# Fitting a nanobody to a reactive intermediate/imine deaminase

A phenylalanine sits in a loop near the N terminus of our target, a reactive intermediate/imine deaminase, and offers its broad aromatic ring to a nanobody binder.

Target sequence: MKEVLFSKDAPVPIGPYSQAIKTGNLIFLSGQIGINPSTGSLFTTLEEQFHQIMKNIQAILKISNASLDSIIKTTIFITNMSEFPQINDLYKQYFTSSFPARSTVEVSKLPKSALIEIEAIAWAP

Starting nanobody: QVQLQESGGGLVQAGGSLRLSCTTSGFTISNGVLSWFRQAPGEEREFVGAILGNPGAADYADSVKGRFTISRDNAKNTFYLQMNSLKTEDTAVYYCAAMPYGGTVAESNYQYWGQGTQVTVSS

Here is the predicted structure of the unmutated complex.
Amino acid sequence: MKEVLFSKDAPVPIGPYSQAIKTGNLIFLSGQIGINPSTGSLFTTLEEQFHQIMKNIQAILKISNASLDSIIKTTIFITNMSEFPQINDLYKQYFTSSFPARSTVEVSKLPKSALIEIEAIAWAP
Amino acid sequence: QVQLQESGGGLVQAGGSLRLSCTTSGFTISNGVLSWFRQAPGEEREFVGAILGNPGAADYADSVKGRFTISRDNAKNTFYLQMNSLKTEDTAVYYCAAMPYGGTVAESNYQYWGQGTQVTVSS
Repeated sequence: MKEVLFSKDAPVPIGPYSQAIKTGNLIFLSGQIGINPSTGSLFTTLEEQFHQIMKNIQAILKISNASLDSIIKTTIFITNMSEFPQINDLYKQYFTSSFPARSTVEVSKLPKSALIEIEAIAWAP
Repeated sequence: QVQLQESGGGLVQAGGSLRLSCTTSGFTISNGVLSWFRQAPGEEREFVGAILGNPGAADYADSVKGRFTISRDNAKNTFYLQMNSLKTEDTAVYYCAAMPYGGTVAESNYQYWGQGTQVTVSS
């Protein structure tokens, strides 16, 4: 049985997808981009977008009483690989013990011209 | 033309219950985000809760979590707000609102609004 997760504190879906799907103990989160919740527009900087993405992921995981430490896999999509060192510095701040498995991929474009998008898989008993 | 119409408002004693309905026409509620907002006198309109028309997952403002429930009946193109354990601070004009997809639950993202129904909770 799949359960649709919805948090009012993350962007409402803009198309035919869910913020996340839980099946058994696994949570599959849709990719997040750094939309400012007050304005509905992207934050301007990579750092701001990254921070907001992590807030969105946290809000969605909280629906199932999970946290960022519940994440077992991330996939990071970026439009400029030269930003990779900055992304690593930001990323490590959000995990307290072990880091998730990770892929990082440079892409030509992201939705709404975002600089970064992150999707995640979490485990939550 | 899209129209939303609230009903079910009224006077209720604290601790009581009330159920609001929002009937829609011109908008298929299974295709959108359906929400309730409220506005007390002299205050800004505030978010109460939202439900996805499909598959019906919902979330709520912290002040009403556990007391209020949003549901919908896609066949009747109607969604509801069940309010339990009402408090005097729940007194407000309640608005239903809808948007297709997209955005956040911020008030500015909702394209369609009802005219409001008064809920008064007396001590």

All structures and binding effects here are computed rather than measured, so they may be mistaken. Numbering runs sequentially along each chain and follows no antibody scheme.

That phenylalanine is target F6, and the binder's CDR2 meets it with A50, L52 and D59, while P55 rests on target V4. Framework F47 and CDR3 V105 lie against target K8. Elsewhere in CDR3, M99 touches target V12, T104 touches target P37, and two glycines make backbone hydrogen bonds across the interface. Each mutant changes one binder residue in the working design, meaning the best design so far.

## 1. A57Y

A57Y is predicted to harm binding. This CDR2 alanine only grazes target V4 and F6, and the tyrosine mutant cannot be placed reliably on the target. Perhaps the gap is too small for a ring. A57 stays.

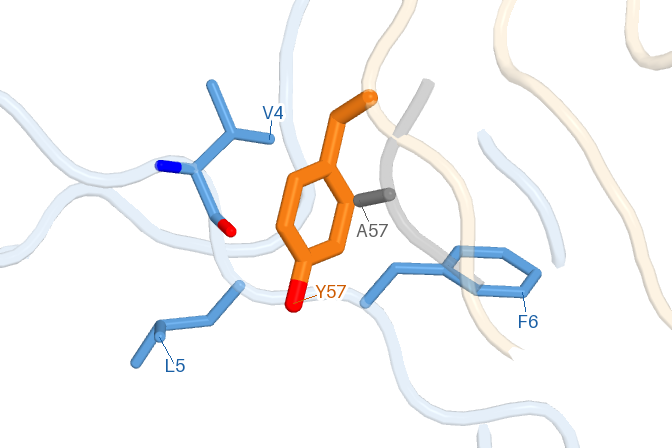
A57Y beside target V4, L5 and F6, with the old side chain gray, the new one orange and target residues blue. In every panel, a dashed line is a polar contact in that particular model; some don't hold up in repeat predictions, and the text doesn't count them.

## 2. G102L

With G102L, binding is expected to fall below that of the working design. G102, in CDR3, makes a backbone hydrogen bond with target P13. The mutant's pose is uncertain, but glycine allows backbone shapes that leucine resists, and this turn may depend on one. The glycine is kept.

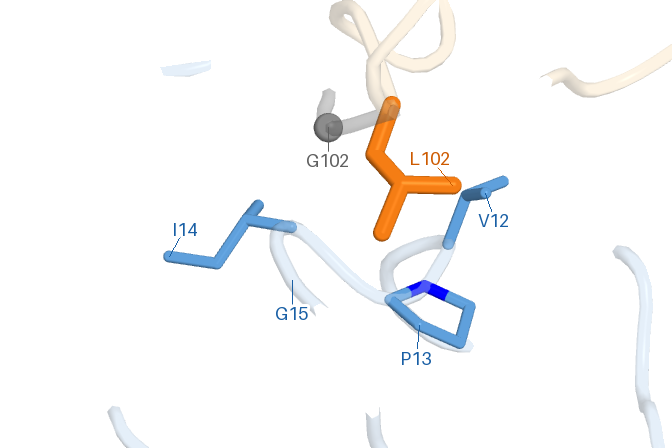
G102L laid onto the earlier design's pose, with target V12, P13, I14 and G15.

## 3. A50F

For A50F, the computed verdict is a destabilized complex. The small CDR2 alanine already sits against target F6, so a second ring may crowd it. No dependable arrangement emerges to check that idea, and A50 remains.

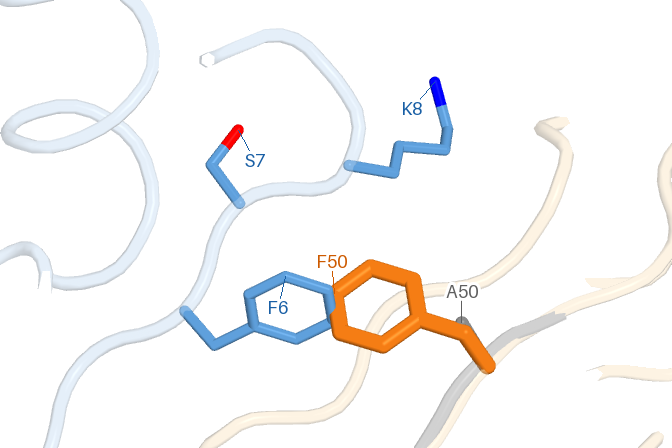
A50F laid onto the earlier design's pose, with target F6, S7 and K8.

## 4. G102I

Making G102I would probably compromise binding, according to the prediction. The fate of the backbone bond to target P13 is unclear because this mutant has no trustworthy pose. Isoleucine and leucine together suggest that a branched hydrophobic side chain suits this turn poorly, and G102 stays.

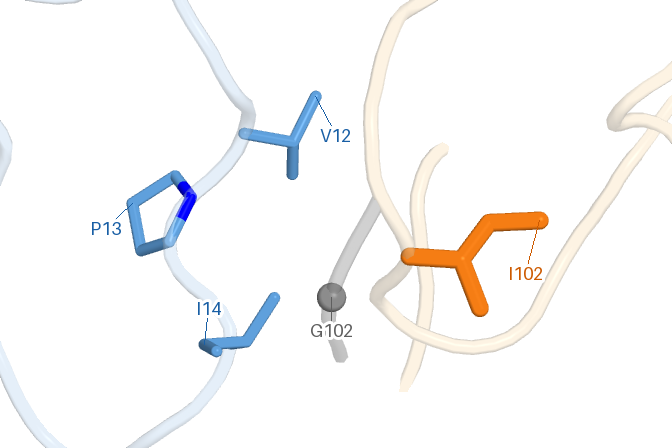
G102I beside target V12, P13 and I14.

## 5. A58W

Modelling A58W suggests poorer binding. A58, in CDR2, just brushes target F6, and the tryptophan's contacts are unresolved. As at position 57, a light touch need not mean there is room for a large ring. The mutation is dropped.

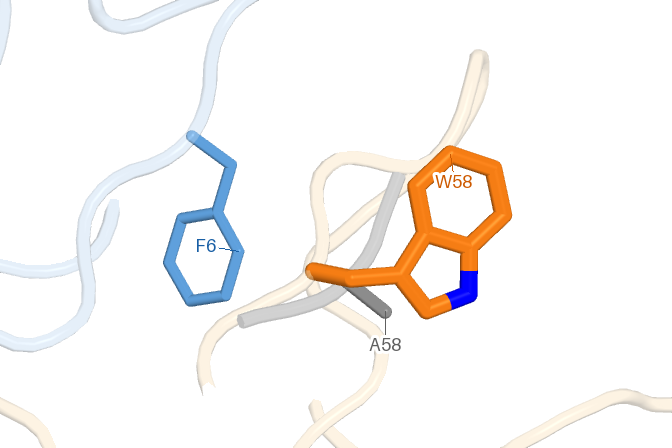
A58W laid onto the earlier design's pose, with target F6.

## 6. A57R

A57R is predicted to be detrimental to binding. It puts a long, charged side chain where alanine skims the nonpolar target V4 and F6, and the complex becomes uncertain. Since tyrosine also loses here, size is a simpler explanation than charge. Alanine is retained.

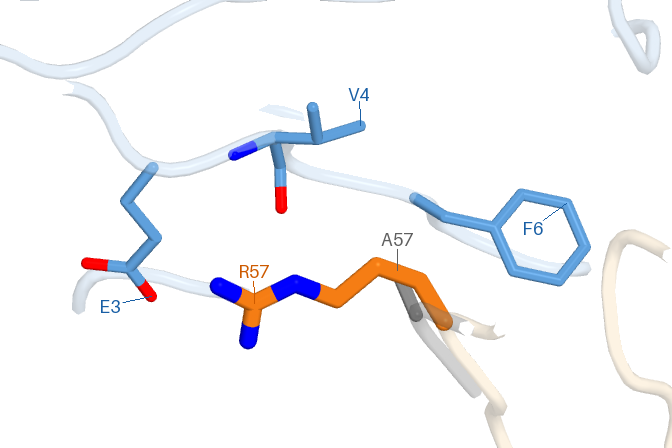
A57R beside target E3, V4 and F6.

## 7. L52I

With L52I, binding is expected to stay about level with the working design. L52, in CDR2, leans on target F6, and isoleucine offers the same nonpolar bulk with different branching. That may explain the tie, although the mutant's contacts cannot be assigned with confidence. L52 is kept.

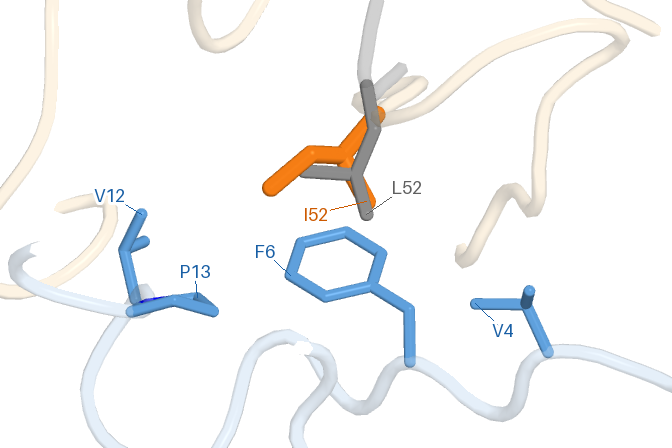
L52I beside target V4, F6, V12 and P13.

## 8. D59F

D59F is computed to destabilize binding. This CDR2 aspartate lies along target F6, S7 and K8 and hydrogen bonds to the K8 backbone, despite the like charge of target D9 nearby. The mutant's placement is unreliable, but phenylalanine cannot make that bond, which may outweigh any relief from repulsion. D59 stays.

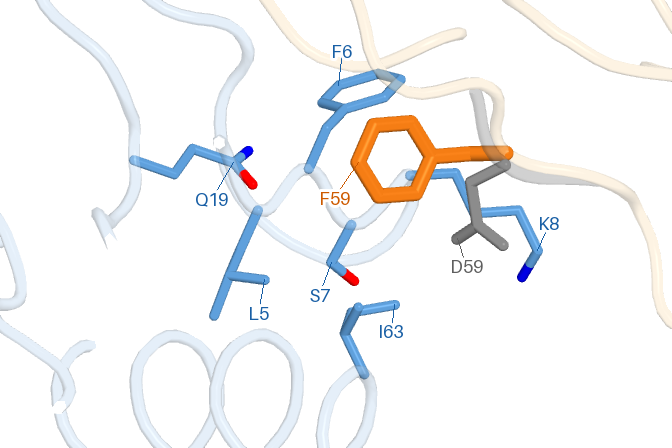
D59F laid onto the earlier design's pose, with target L5, F6, S7, K8, Q19 and I63.

## 9. D59G

If D59G were made, we would expect weaker binding. Glycine removes the side chain that lies along target F6 to K8, and no clear pose results. With both a large and a tiny replacement losing, the aspartate's own interactions seem to matter, and it remains.

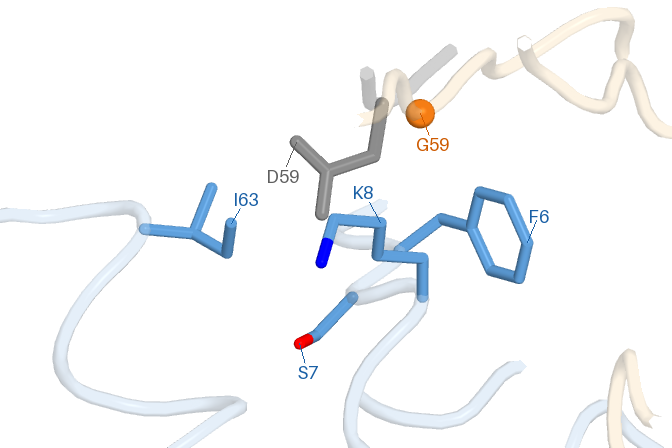
D59G beside target F6, S7, K8 and I63.

## 10. P55M

Modelling P55M points to better binding. The CDR2 proline rests on V4, in a strand of the target; methionine keeps that contact and also reaches target S18. Its longer, flexible side chain plausibly covers this surface more fully. P55M enters the working design.

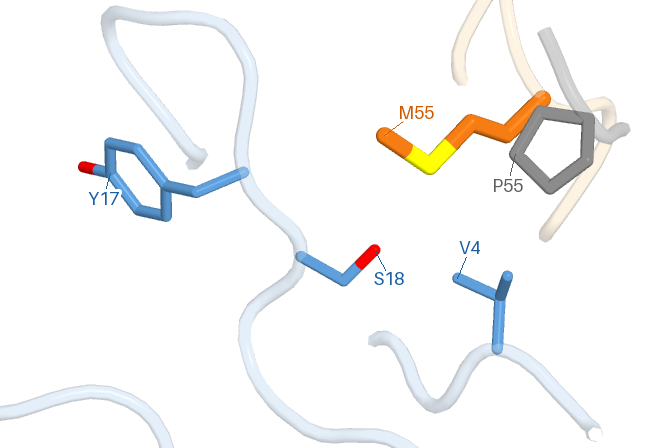
P55M beside target V4, Y17 and S18.

## 11. D59Y

D59Y is predicted to be very harmful to binding. The aspartate's hold on target F6, S7 and K8 gives way to an ill-defined complex. Tyrosine can hydrogen bond, but its hydroxyl probably lies too far out to meet the target K8 backbone. The mutation is discarded.

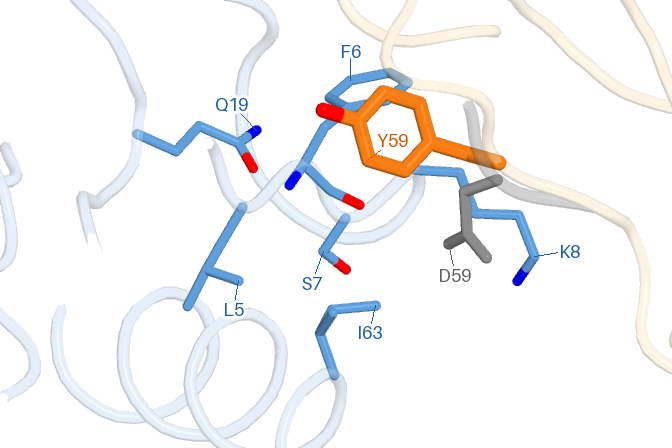
D59Y laid onto the earlier design's pose, with target L5, F6, S7, K8, Q19 and I63.

## 12. Y101Q

With Y101Q, binding is expected to rise above that of the working design. The CDR3 tyrosine has no persistent target contact, and glutamine only grazes target I14. Elsewhere, however, binder L52 picks up target P13, and binder M99 regains its starting contact with target V12. The benefit may be indirect, with a smaller polar residue letting the loops settle. Y101Q is carried forward.

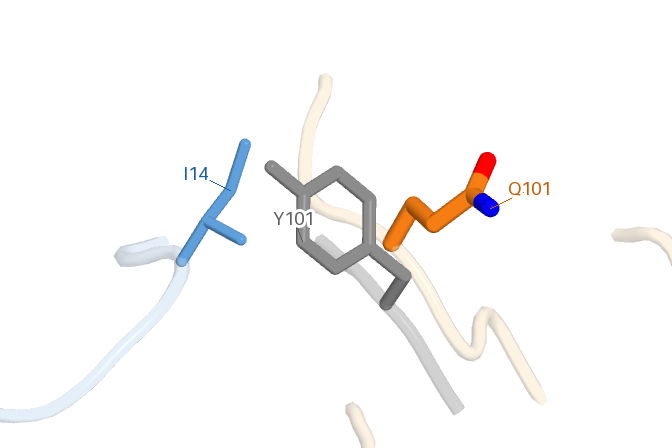
Y101Q beside target I14.

## 13. N109G

The computed verdict on N109G is strongly destabilizing for binding. N109, in CDR3, only skims target P37 and G40, and the glycine mutant cannot be positioned reliably. Such light contacts do not explain so large a loss; glycine may loosen the loop. N109 stays.

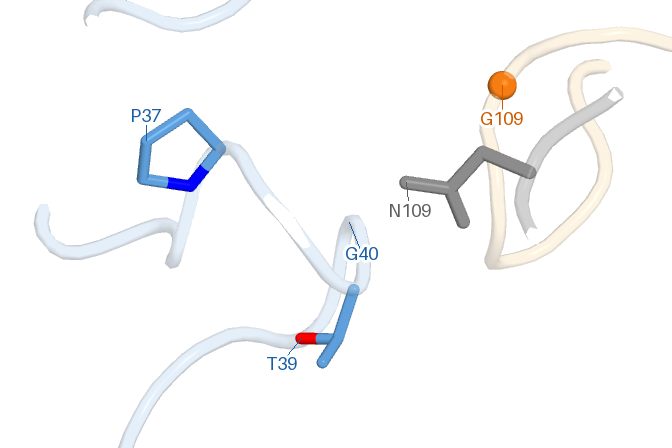
N109G beside target P37, T39 and G40.

## 14. G103Y

Making G103Y is expected to improve binding. This CDR3 glycine forms a backbone hydrogen bond with target V12. Tyrosine preserves it, lies against target G40 and K112, and adds a hydrogen bond to K112, while binder A57 settles onto target V4. A ring with a polar tip seems well suited to lysine's nonpolar stem and charged end. G103Y joins the working design.

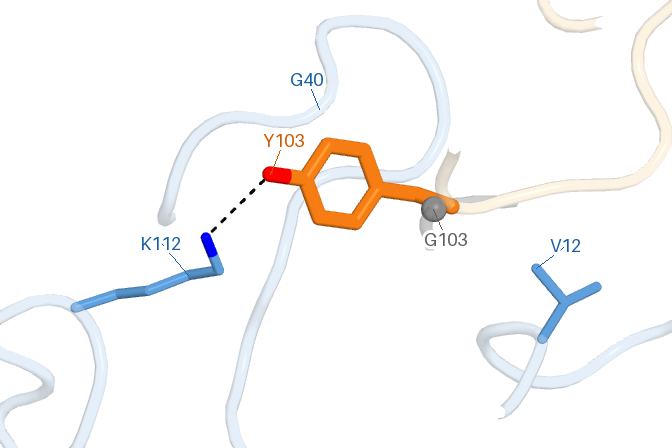
G103Y beside target V12, G40 and K112.

## 15. Y110F

Modelling Y110F suggests much poorer binding. Neither residue at this CDR3 position holds a contact with the target, yet binder L52 loses its packing against target P13, as does binder Y103 against target K112. The hydroxyl may support the nanobody's own loop structure, and Y110 is retained.

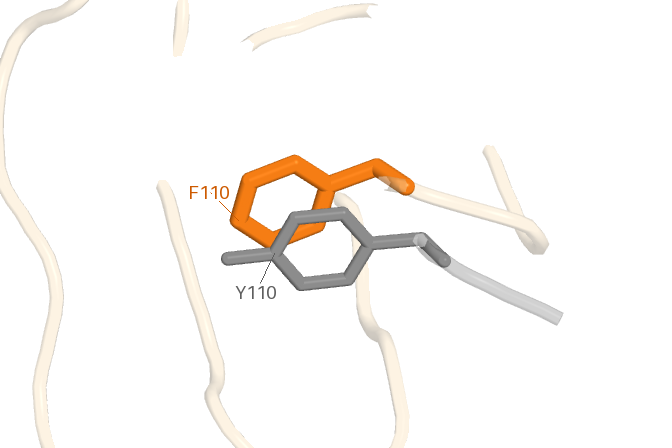
Y110F, with no target residue close enough to be drawn.

## 16. D59Y

D59Y, now alongside Q101 and Y103, is again predicted to harm binding severely. The aspartate still contacts target F6, S7 and K8 and bonds to the K8 backbone, whereas the mutant has no convincing pose. The CDR3 changes apparently cannot compensate, so D59 stays.

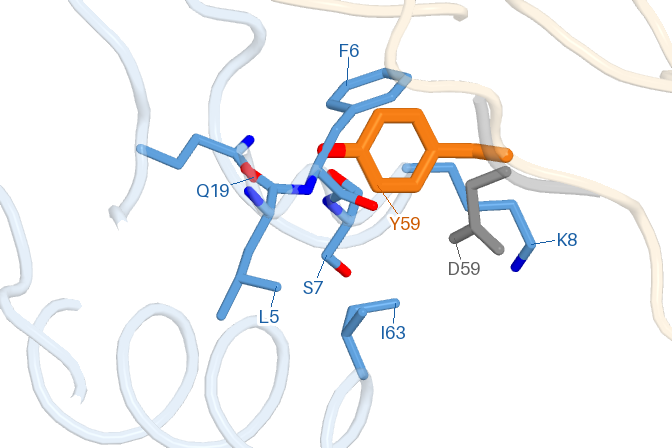
D59Y laid onto the earlier design's pose, with target L5, F6, S7, K8, Q19 and I63.

## 17. P100R

With P100R, binding is expected to increase over the working design. The CDR3 proline lightly brushes target I14, and arginine makes no lasting target contact, so the contacts do not explain the gain. Releasing proline's backbone constraint is one possibility. P100R is kept.

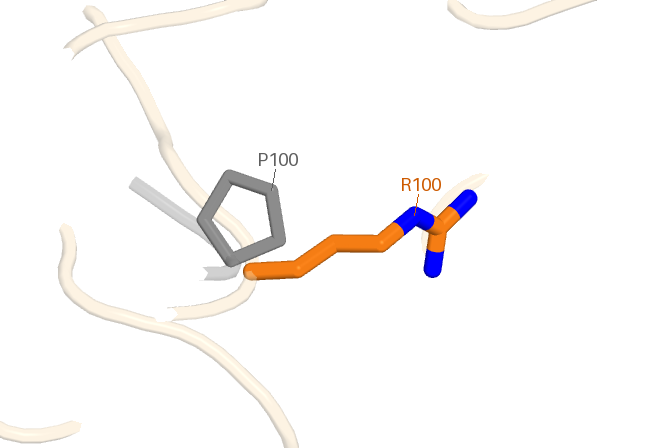
P100R, with no target residue close enough to be drawn.

## The resulting design

The best design overall combines P55M, Y101Q, G103Y and P100R. It is predicted to bind far better than the starting nanobody, and its interface is modelled with confidence.

Final sequence: QVQLQESGGGLVQAGGSLRLSCTTSGFTISNGVLSWFRQAPGEEREFVGAILGNMGAADYADSVKGRFTISRDNAKNTFYLQMNSLKTEDTAVYYCAAMRQGYTVAESNYQYWGQGTQVTVSS

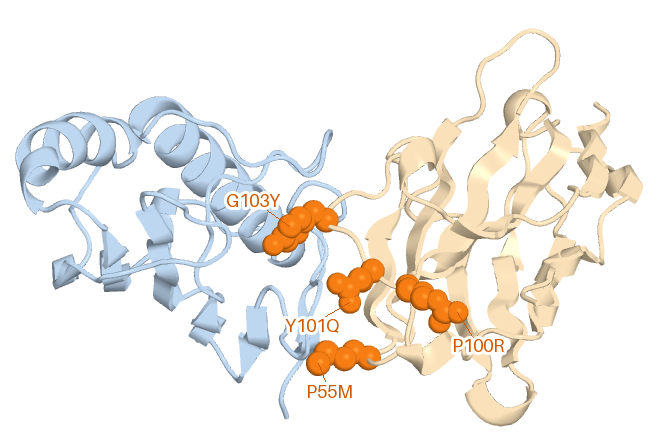
The whole final complex, with the target pale blue, the binder pale orange and the side chains that differ from the start as orange spheres.

## What this target wants

Around target F6, the predictions favor a close-fitting, mostly nonpolar CDR2. That means small residues at binder positions 50, 57 and 58, leucine or the roughly equivalent isoleucine at 52, and methionine at 55 against target V4, although its reach to target S18 does not persist in the final model. Binder D59, bonded to the target K8 backbone, is preferred over every replacement tried, and framework F47 packs against the same lysine.

In CDR3, the predictions favor tyrosine at 103. In the final model it contacts target P11, I14, I35, G40 and K112 and keeps its backbone bond to V12, though not the hydrogen bond to K112. Beside it, binder T104 hydrogen bonds to the backbone of target P37 and S38. Binder R100, Q101, N109 and Y110 are favored despite little or no direct contact, possibly because they shape the loop.

The changes to avoid, on these predictions, are bulky side chains at binder positions 50, 57, 58 and 102, replacement of D59, glycine at 109, and loss of the Y110 hydroxyl.